The target is a DNA-binding protein from Methanospirillum, and the sequence shown may be just one of its domains.

Target: MSAEEESAALIRLGHDDLIAAKILFEKDGPSSIICFHAQQTVEKGLKAVLIRKGTPIRKIHDLVELTELIQDLSLTLPVDGDMVALLNLYAVKARYDDTITDTLSPEEAIEIAKKVIEWSELVTFNH

Starting nanobody (VHH), numbered sequentially along the chain: DVQLQASGGGSVQAGGSLRLSCVASQNISRNYILGWYRQVPGSQRERVALIMYGGTYLAGSVEGRFTISRDNAKNSIYLQMNNLKPEDSAVYYCRAPGPKSYWGQGTQVTVSS

The two are predicted to dock like this:
């Protein structure tokens, strides 16, 4: 699969995760699951850009690392990269930890995911 | 809301060391990410180090020279900076990223060759 084909597939899958997050939000679904799908949207969007730009990213799931790789390409994220990095909580957290309370709301997570995937699509398909 | 106040900057010769401190107004044990950032005039603010649940991150340019730590009992985070280089000169900021975070005042670090 070419970098172009792989990047396009990731963007399609990222949009599917965003759709899932929005549906769950409309139905008052669990916040942790909504934010997980928002995290998946962001991860796939960032990977699509990195793959399209020729950066090796095999098995990277860490949003801190992915956002650093984006910065290394001198690309500007559409949102604060540390706000993106907060979604890491939902990538590695299969188990609830109630000592961590300063987190994103489902609405904030969806907004970040929407901005990132839309930016990723623009960057991937416009050069 | 967690308010963080950075201090400990100053002037040092290349190869020297500094320890930056950041004291929080509230309990930081509940923050998933705490971090140090720096900015040179005319450039974007860059991430230097993060301390997270389960790990730390150090920018490649400072790895092996800088160490981030936290002391939840003192509501503080620290940046130990060793083997300083002129390119480390910047205003350093600490932050607890989140919807209500802000960038407060930083502390100037100046490294002369």

Both the structures and the outcomes below are computed, not measured: each change in binding reflects how a structure prediction model scores that variant's interface.

In silico, the affinity of the variant with I to V at position 33 declines sharply relative to the parent sequence, here the starting nanobody. I33 sits in CDR1 and packs against the target's A85 and L86. With valine, the model finds no placement it trusts. Valine is slightly smaller, so it probably fills this nonpolar contact less well. The parent sequence stays as it is.

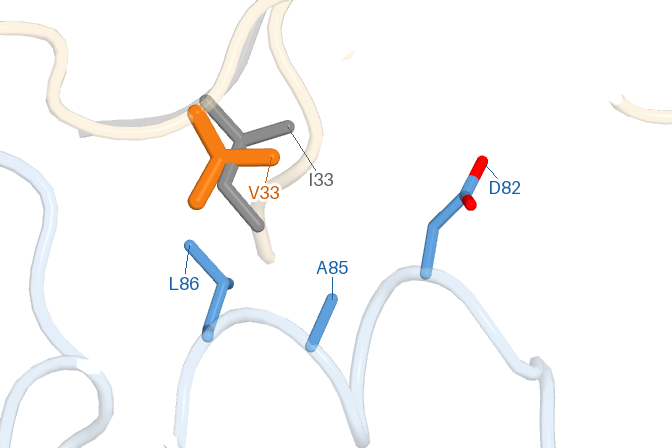
Close-up of I to V at position 33, with the old side chain gray, the new one orange and the target's D82, A85 and L86 blue. The close-ups each come from a single predicted structure, whose polar contacts are dashed; only those that persist from model to model count as bonds in the text.

The variant with Y to F at position 32 and I to T at position 33 is predicted to be strongly affinity-lowering. Both residues are in CDR1. Y32 packs on the target's L86, N88, L89 and I100, and I33 on A85 and L86. The variant has no reliable pose. Threonine puts a polar group where the target is nonpolar, a plausible cause, but the two replacements can't be separated. Neither is kept.

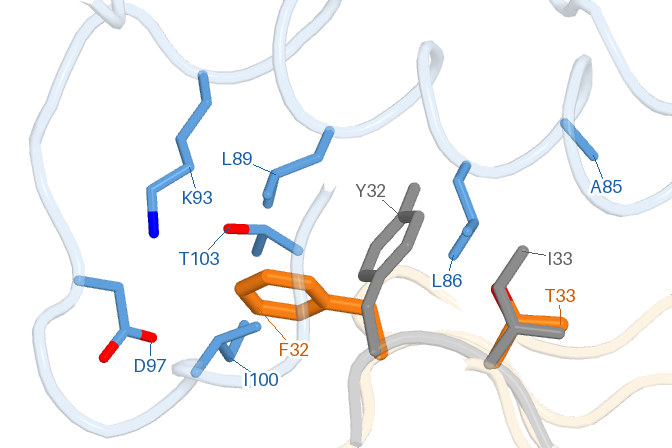
Close-up of Y to F at position 32 and I to T at position 33, laid onto the earlier design's pose, with target residues A85, L86, L89, K93, D97, I100 and T103.

Substitution set S to P at position 29, Y to G at position 53 and P to A at position 99; predicted standing against the parent sequence: far below it. In CDR1, S29 only grazes the target's T99. In CDR2, Y53 packs on I100, and in CDR3, P99 packs on E108. The model can't place this variant with confidence. Glycine has no side chain to cover I100, which may contribute, though three simultaneous changes hide the cause. The parent sequence is unchanged.

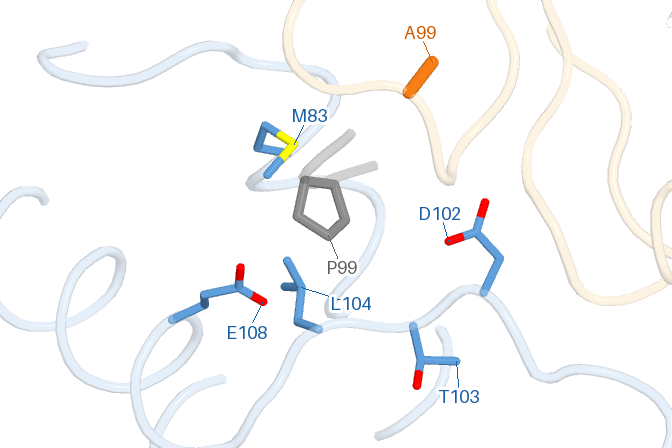
Close-up of P to A at position 99, laid onto the earlier design's pose, with target residues M83, D102, T103, L104 and E108.

The predicted grip on the target of the variant with S to T at position 29, R to M at position 30 and R to Y at position 95 loosens greatly. S29 makes slight contact with the target's T99, and R30, also in CDR1, pairs backbone to backbone with T101. The binder's R95, in CDR3, forms salt bridges with the target's D80 and D82. No dependable pose comes back. Tyrosine carries no positive charge to answer those two acids, a likely part of the loss. All three replacements are dropped.

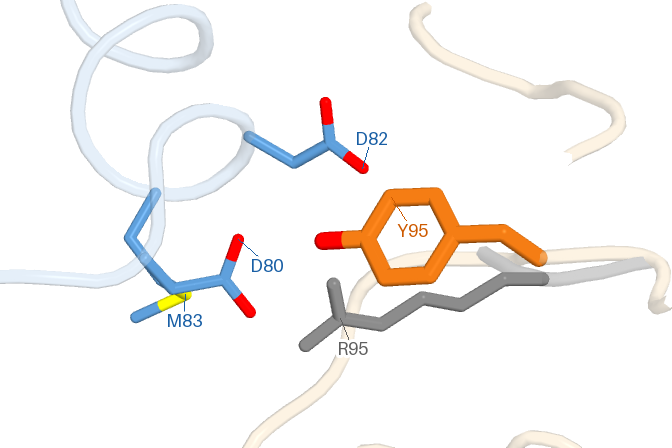
Close-up of R to Y at position 95, laid onto the earlier design's pose, with target residues D80, D82 and M83.

It is N to K at position 31, Y to L at position 32 and R to N at position 95 whose consequences come next: predicted binding worsens severely. In CDR1, N31 hydrogen-bonds to the target's D102, while Y32 covers L86, N88, L89 and I100. In CDR3, the binder's R95 bridges D80 and D82. The variant's pose is untrustworthy. Asparagine is neutral, so the salt bridges cannot form, which may weigh more than any attraction between K31 and D102. The design isn't carried forward.

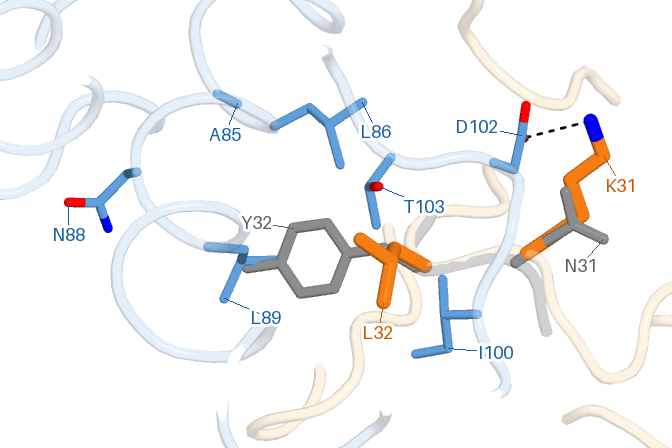
Close-up of N to K at position 31 and Y to L at position 32, with target residues A85, L86, N88, L89, I100, D102 and T103.

In silico, the affinity of the variant with Y to R at position 57, R to S at position 95 and P to V at position 99 falls far below that of the parent sequence. In CDR2, Y57 packs on the target's V64 and E68 and hydrogen-bonds to E68. In CDR3, the binder's R95 bridges D80 and D82, and P99 touches E108. The model settles on no convincing pose. R57 could in principle attract E68, but S95 gives up a positive charge facing two acids. That trade looks poor, though the set can't be untangled. The parent sequence stands.

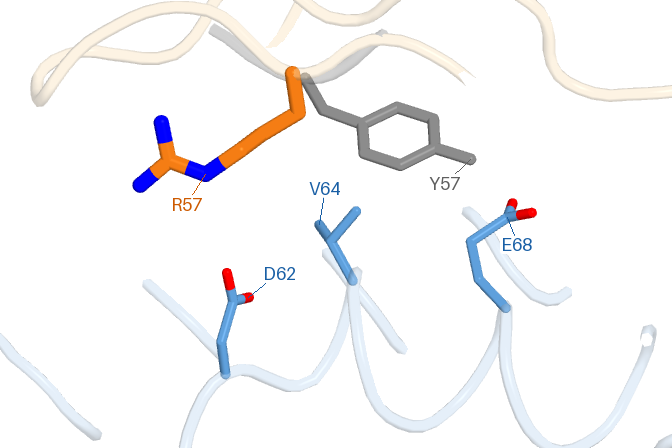
Close-up of Y to R at position 57, laid onto the earlier design's pose, with target residues D62, V64 and E68.

The variant with N to Y at position 31 and P to M at position 99 is predicted to be strongly affinity-lowering. N31, in CDR1, hydrogen-bonds to the target's D102; P99, in CDR3, packs on E108. Neither new side chain can be assigned contacts, because the pose isn't reliable. Both are much bulkier than what they replace, so crowding is possible, but nothing here proves it. Neither is kept.

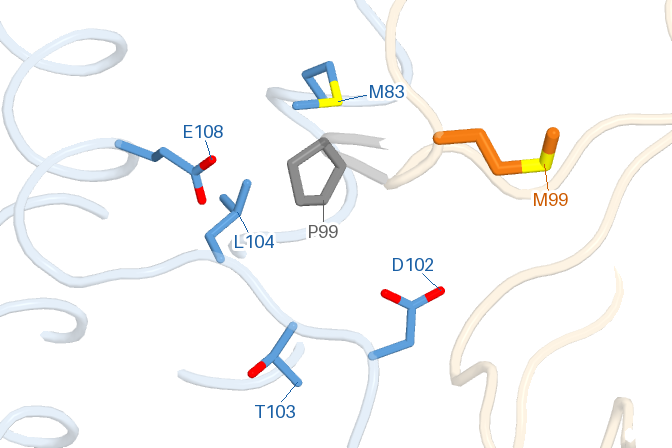
Close-up of P to M at position 99, laid onto the earlier design's pose, with target residues M83, D102, T103, L104 and E108.

Substitution P to L at position 97; predicted standing against the parent sequence: far below it. P97 is in CDR3 and packs on the target's D82. With leucine, the model loses confidence in the complex. Leucine is larger and more flexible than proline, which might disturb the loop, but the contacts themselves don't explain so large a drop. P97 remains.

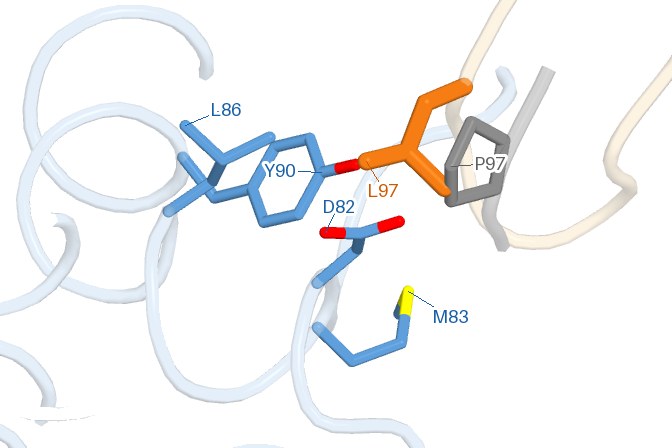
Close-up of P to L at position 97, with target residues D82, M83, L86 and Y90.

The predicted grip on the target of the variant with L to I at position 50 loosens greatly. L50, in CDR2, packs on the target's V64. Isoleucine is just as nonpolar and the same size, yet no trusted pose results. The difference in side-chain shape is the only obvious suspect, and the contacts don't settle it. L50 stays.

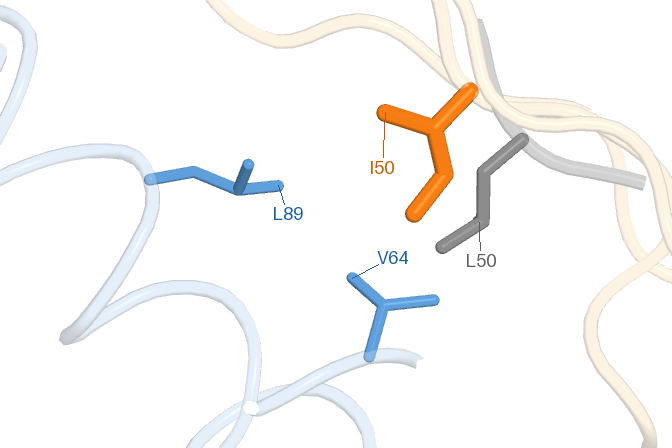
Close-up of L to I at position 50, with target residues V64 and L89.

It is M to L at position 52 and G to K at position 55 whose consequences come next: predicted binding improves. Both are in CDR2. M52 packs on the target's V64, whereas L52 packs on N88 and L89. G55 has no steady contact, but K55 forms a salt bridge with D62. Y57 also gains a hydrogen bond to D62, Y32 gains one to T99, and Y53 now packs on L89. In exchange, R30 and N31 lose their hydrogen bonds to T101 and D102, and Y32 leaves L86. A positive lysine opposite a negative aspartate is a sensible source of the gain, though the pair isn't tested separately. Both replacements enter the parent sequence.

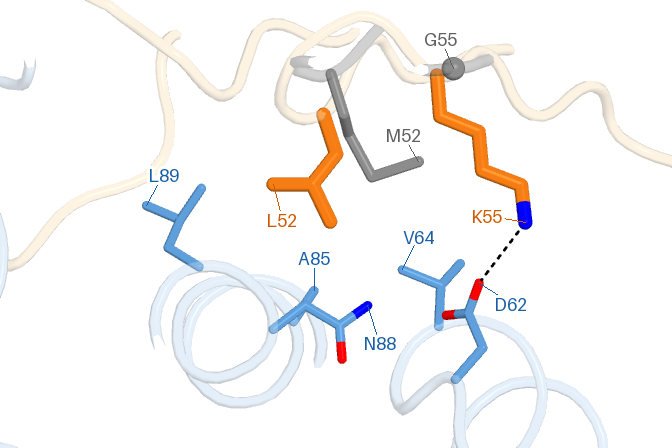
Close-up of M to L at position 52 and G to K at position 55, with target residues D62, V64, A85, N88 and L89.

In silico, the affinity of the variant with R to H at position 95 and G to Y at position 98 falls far below that of the new parent sequence. Both are in CDR3. The binder's R95 bridges the target's D80 and D82; G98 only brushes M83 and L86. The variant has no credible pose. Histidine is a weaker, often neutral partner for acids, and tyrosine is far bulkier than glycine, so either could be responsible. Neither is kept.

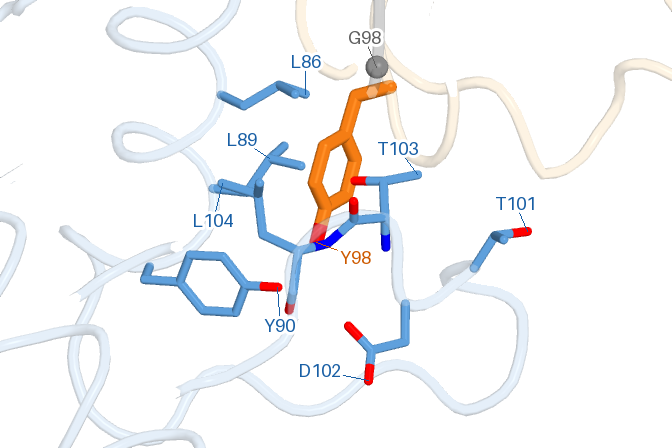
Close-up of G to Y at position 98, laid onto the earlier design's pose, with target residues L86, L89, Y90, T101, D102, T103 and L104.

The variant with L to E at position 52 is predicted to be affinity-preserving. L52, in CDR2, packs on the target's N88 and L89. E52 hydrogen-bonds to N88 but brings its negative charge near D62. Elsewhere, R30 regains backbone pairing with T101 and adds it with D102, and N31 recovers its hydrogen bond to D102. R30 and Y32 lose their contacts with T99, and Y53 leaves L89. The gains and losses seem to offset each other. With no improvement, L52 stays.

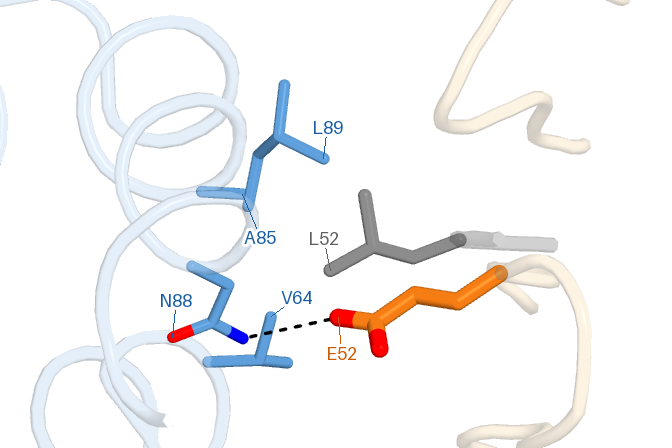
Close-up of L to E at position 52, with target residues V64, A85, N88 and L89.

Substitution set Y to M at position 32 and P to V at position 99; predicted standing against the parent sequence: far below it. In CDR1, Y32 packs on the target's L89 and I100 and hydrogen-bonds to T99. In CDR3, P99 packs on M83 and E108. Here the binder shifts, and neither new side chain holds a steady contact. R30 leaves T99, and Y53 leaves L89 and I100. Methionine lacks tyrosine's hydroxyl and aromatic ring, which may matter, but the pair can't be split. The parent sequence is unchanged.

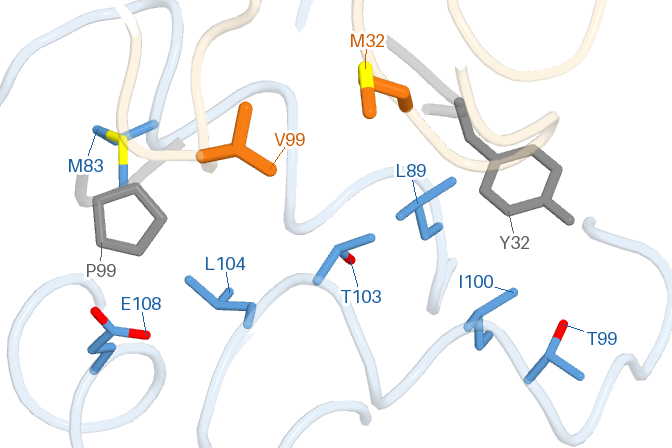
Close-up of Y to M at position 32 and P to V at position 99, with target residues M83, L89, T99, I100, T103, L104 and E108.

The predicted grip on the target of the variant with I to Y at position 33, Y to K at position 53 and Y to R at position 57 loosens greatly. I33, in CDR1, packs on the target's L86. In CDR2, Y53 packs on the target's L89, R95 and I100 and hydrogen-bonds to D97, while Y57 hydrogen-bonds to D62 and packs on D62 and V64. The model offers no dependable pose. Tyrosine is considerably larger than isoleucine and may not fit at 33, but three changes together leave this open. None is retained.

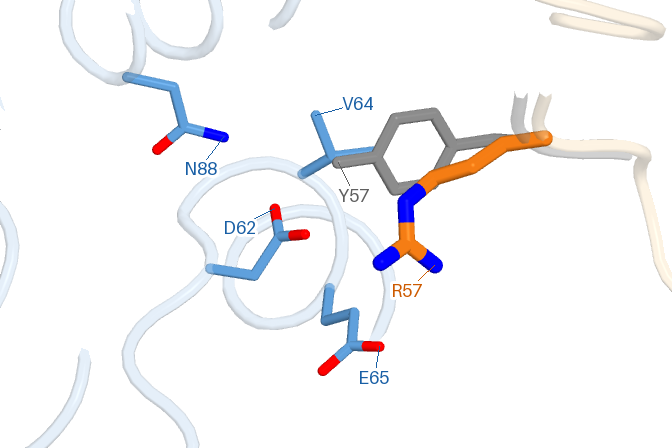
Close-up of Y to R at position 57, laid onto the earlier design's pose, with target residues D62, V64, E65 and N88.

It is Y to I at position 32 and Y to F at position 57 whose consequences come next: predicted binding worsens severely. I32, in CDR1, still packs on the target's L89 and I100 and adds L86, but loses the hydrogen bond to T99. F57, in CDR2, still packs on D62 and V64, but loses its hydrogen bond to D62. R30, N31 and Q44 gain contacts with T101, D102 and T76, while P99 leaves E108. Both replacements remove a hydroxyl, so lost polar contacts are a reasonable inference, though the share of each is unknown. Both tyrosines stay.

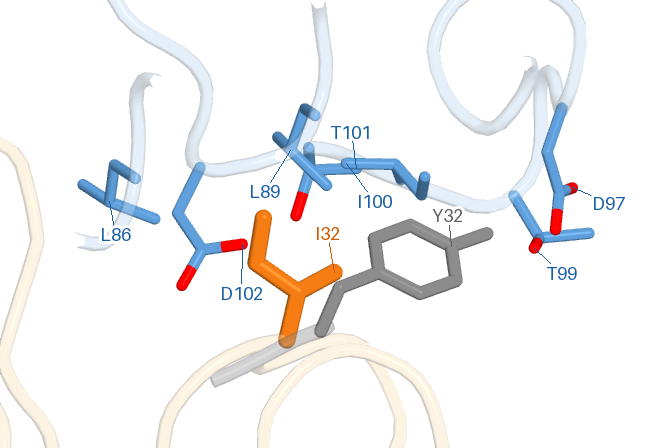
Close-up of Y to I at position 32, with target residues L86, L89, D97, T99, I100, T101 and D102.

In silico, the affinity of the variant with Y to F at position 53 and P to Y at position 99 falls far below that of the parent sequence. Y53, in CDR2, packs on the target's L89, R95 and I100 and hydrogen-bonds to D97. P99, in CDR3, packs on M83 and E108. No pose earns confidence. Phenylalanine cannot make the bond to D97, and Y99 is much bulkier than proline; which matters more, if either, is unresolved. Neither is kept.

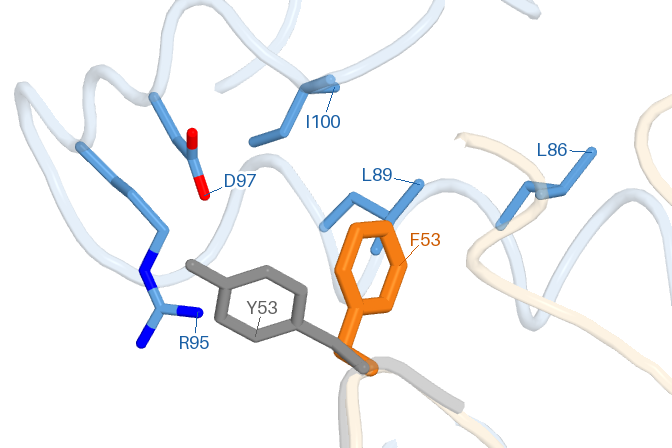
Close-up of Y to F at position 53, laid onto the earlier design's pose, with target residues L86, L89, R95, D97 and I100.

The variant with P to L at position 97, now alongside L52 and K55, is predicted to be affinity-enhancing. In CDR3, P97 packs only on the target's D82, while L97 reaches D82, M83 and L86. R47 gains hydrogen bonds to T67 and the backbone of V64, and N31 packs on I100. R30 and Y32 lose contacts with T99, and Y32 also leaves L89. Leucine's larger nonpolar surface suits M83 and L86. The same replacement fails badly in the starting nanobody, so its value appears to depend on context. L97 joins the parent sequence.

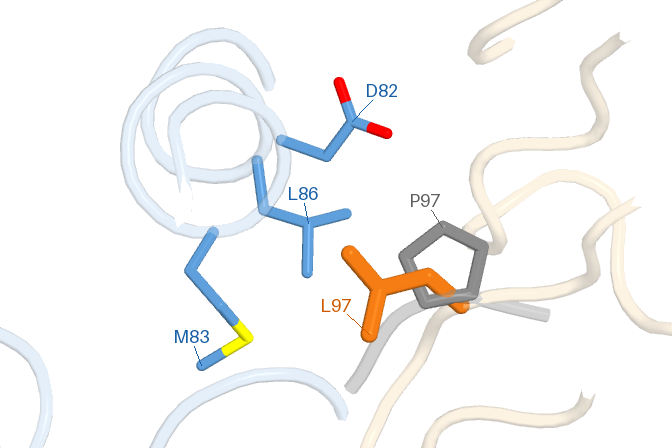
Close-up of P to L at position 97, with target residues D82, M83 and L86.

Substitution set Y to A at position 53, G to N at position 98 and P to G at position 99; predicted standing against the parent sequence: above it. In CDR2, Y53 packs on the target's L89, R95 and D97 and hydrogen-bonds to D97; A53 barely reaches L89 and R95. In CDR3, G98 makes only faint contact, but N98 packs on D102, hydrogen-bonds to its backbone and pairs backbone to backbone with L104. P99 packs on T103, while G99 makes only light contacts. N31 gains a hydrogen bond to the backbone of T101 and leaves I100. Asparagine's polar side chain plausibly helps offset the lost tyrosine contacts, but no variant isolates it. All three replacements are carried forward.

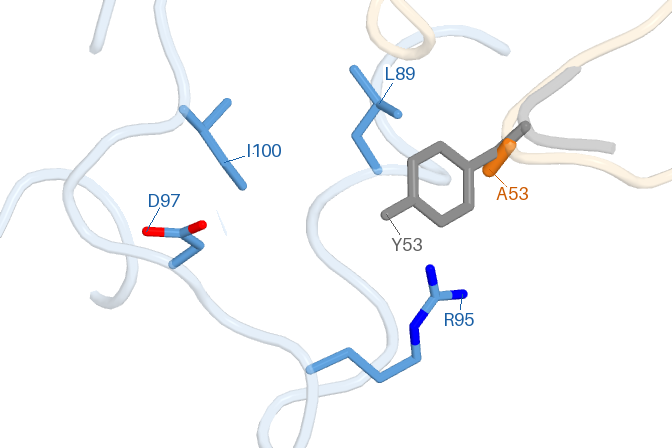
Close-up of Y to A at position 53, with target residues L89, R95, D97 and I100.

The predicted grip on the target of the variant with L to Y at position 58 and S to D at position 101 loosens. Neither L58, in CDR2, nor S101, in CDR3, has a steady contact beforehand. Y58 merely grazes the target's E68, and D101 touches nothing. Elsewhere, N31 and N98 lose hydrogen bonds to the backbones of T101 and D102, and L52 leaves L86, while N31 regains packing on I100. D101 adds negative charge near an acidic surface, a possible but unproven cause. Both replacements are rejected.

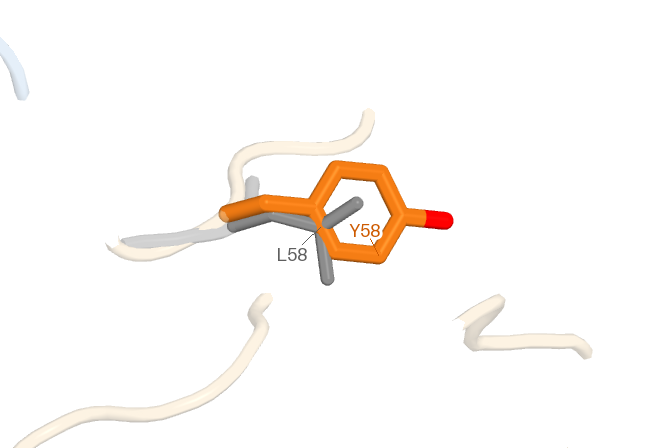
Close-up of L to Y at position 58, where no target residue is close enough to be drawn.

The overall best is therefore the design carrying L52, A53, K55, L97, N98 and G99, predicted to bind far better than the starting nanobody: DVQLQASGGGSVQAGGSLRLSCVASQNISRNYILGWYRQVPGSQRERVALILAGKTYLAGSVEGRFTISRDNAKNSIYLQMNNLKPEDSAVYYCRALNGKSYWGQGTQVTVSS

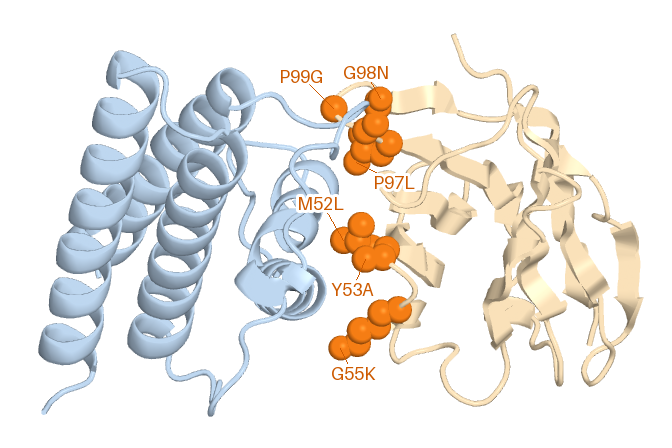
The whole final complex, with the target pale blue, the binder pale orange and the side chains that differ from the start shown as orange spheres.

What the predictions favor is a binder that answers this target's acids with positive charge and its nonpolar patch with well-fitted nonpolar side chains. Keep arginine at 95 facing D80 and D82: every set that replaces it fares far worse, though never in isolation. R47, which meets E68 and D82, is untested but looks worth keeping, as does Y37, which bonds to D82. Lysine at 55 suits D62. Keep isoleucine at 33 and leucine at 50, since even close relatives fail alone. Tyrosines at 32 and 57 also look valuable, although their replacements always come in combination. Position 52 is more tolerant: leucine and glutamate score alike. Leucine at 97 helps only in the improved background. Asparagine at 98 looks useful for D102, with small residues at 53 and 99 tolerated beside it, but those three are tested only together. Avoid giving up positive charge opposite the acids, putting polar groups against A85 and L86, or assuming that a replacement keeps its effect when its neighbors change.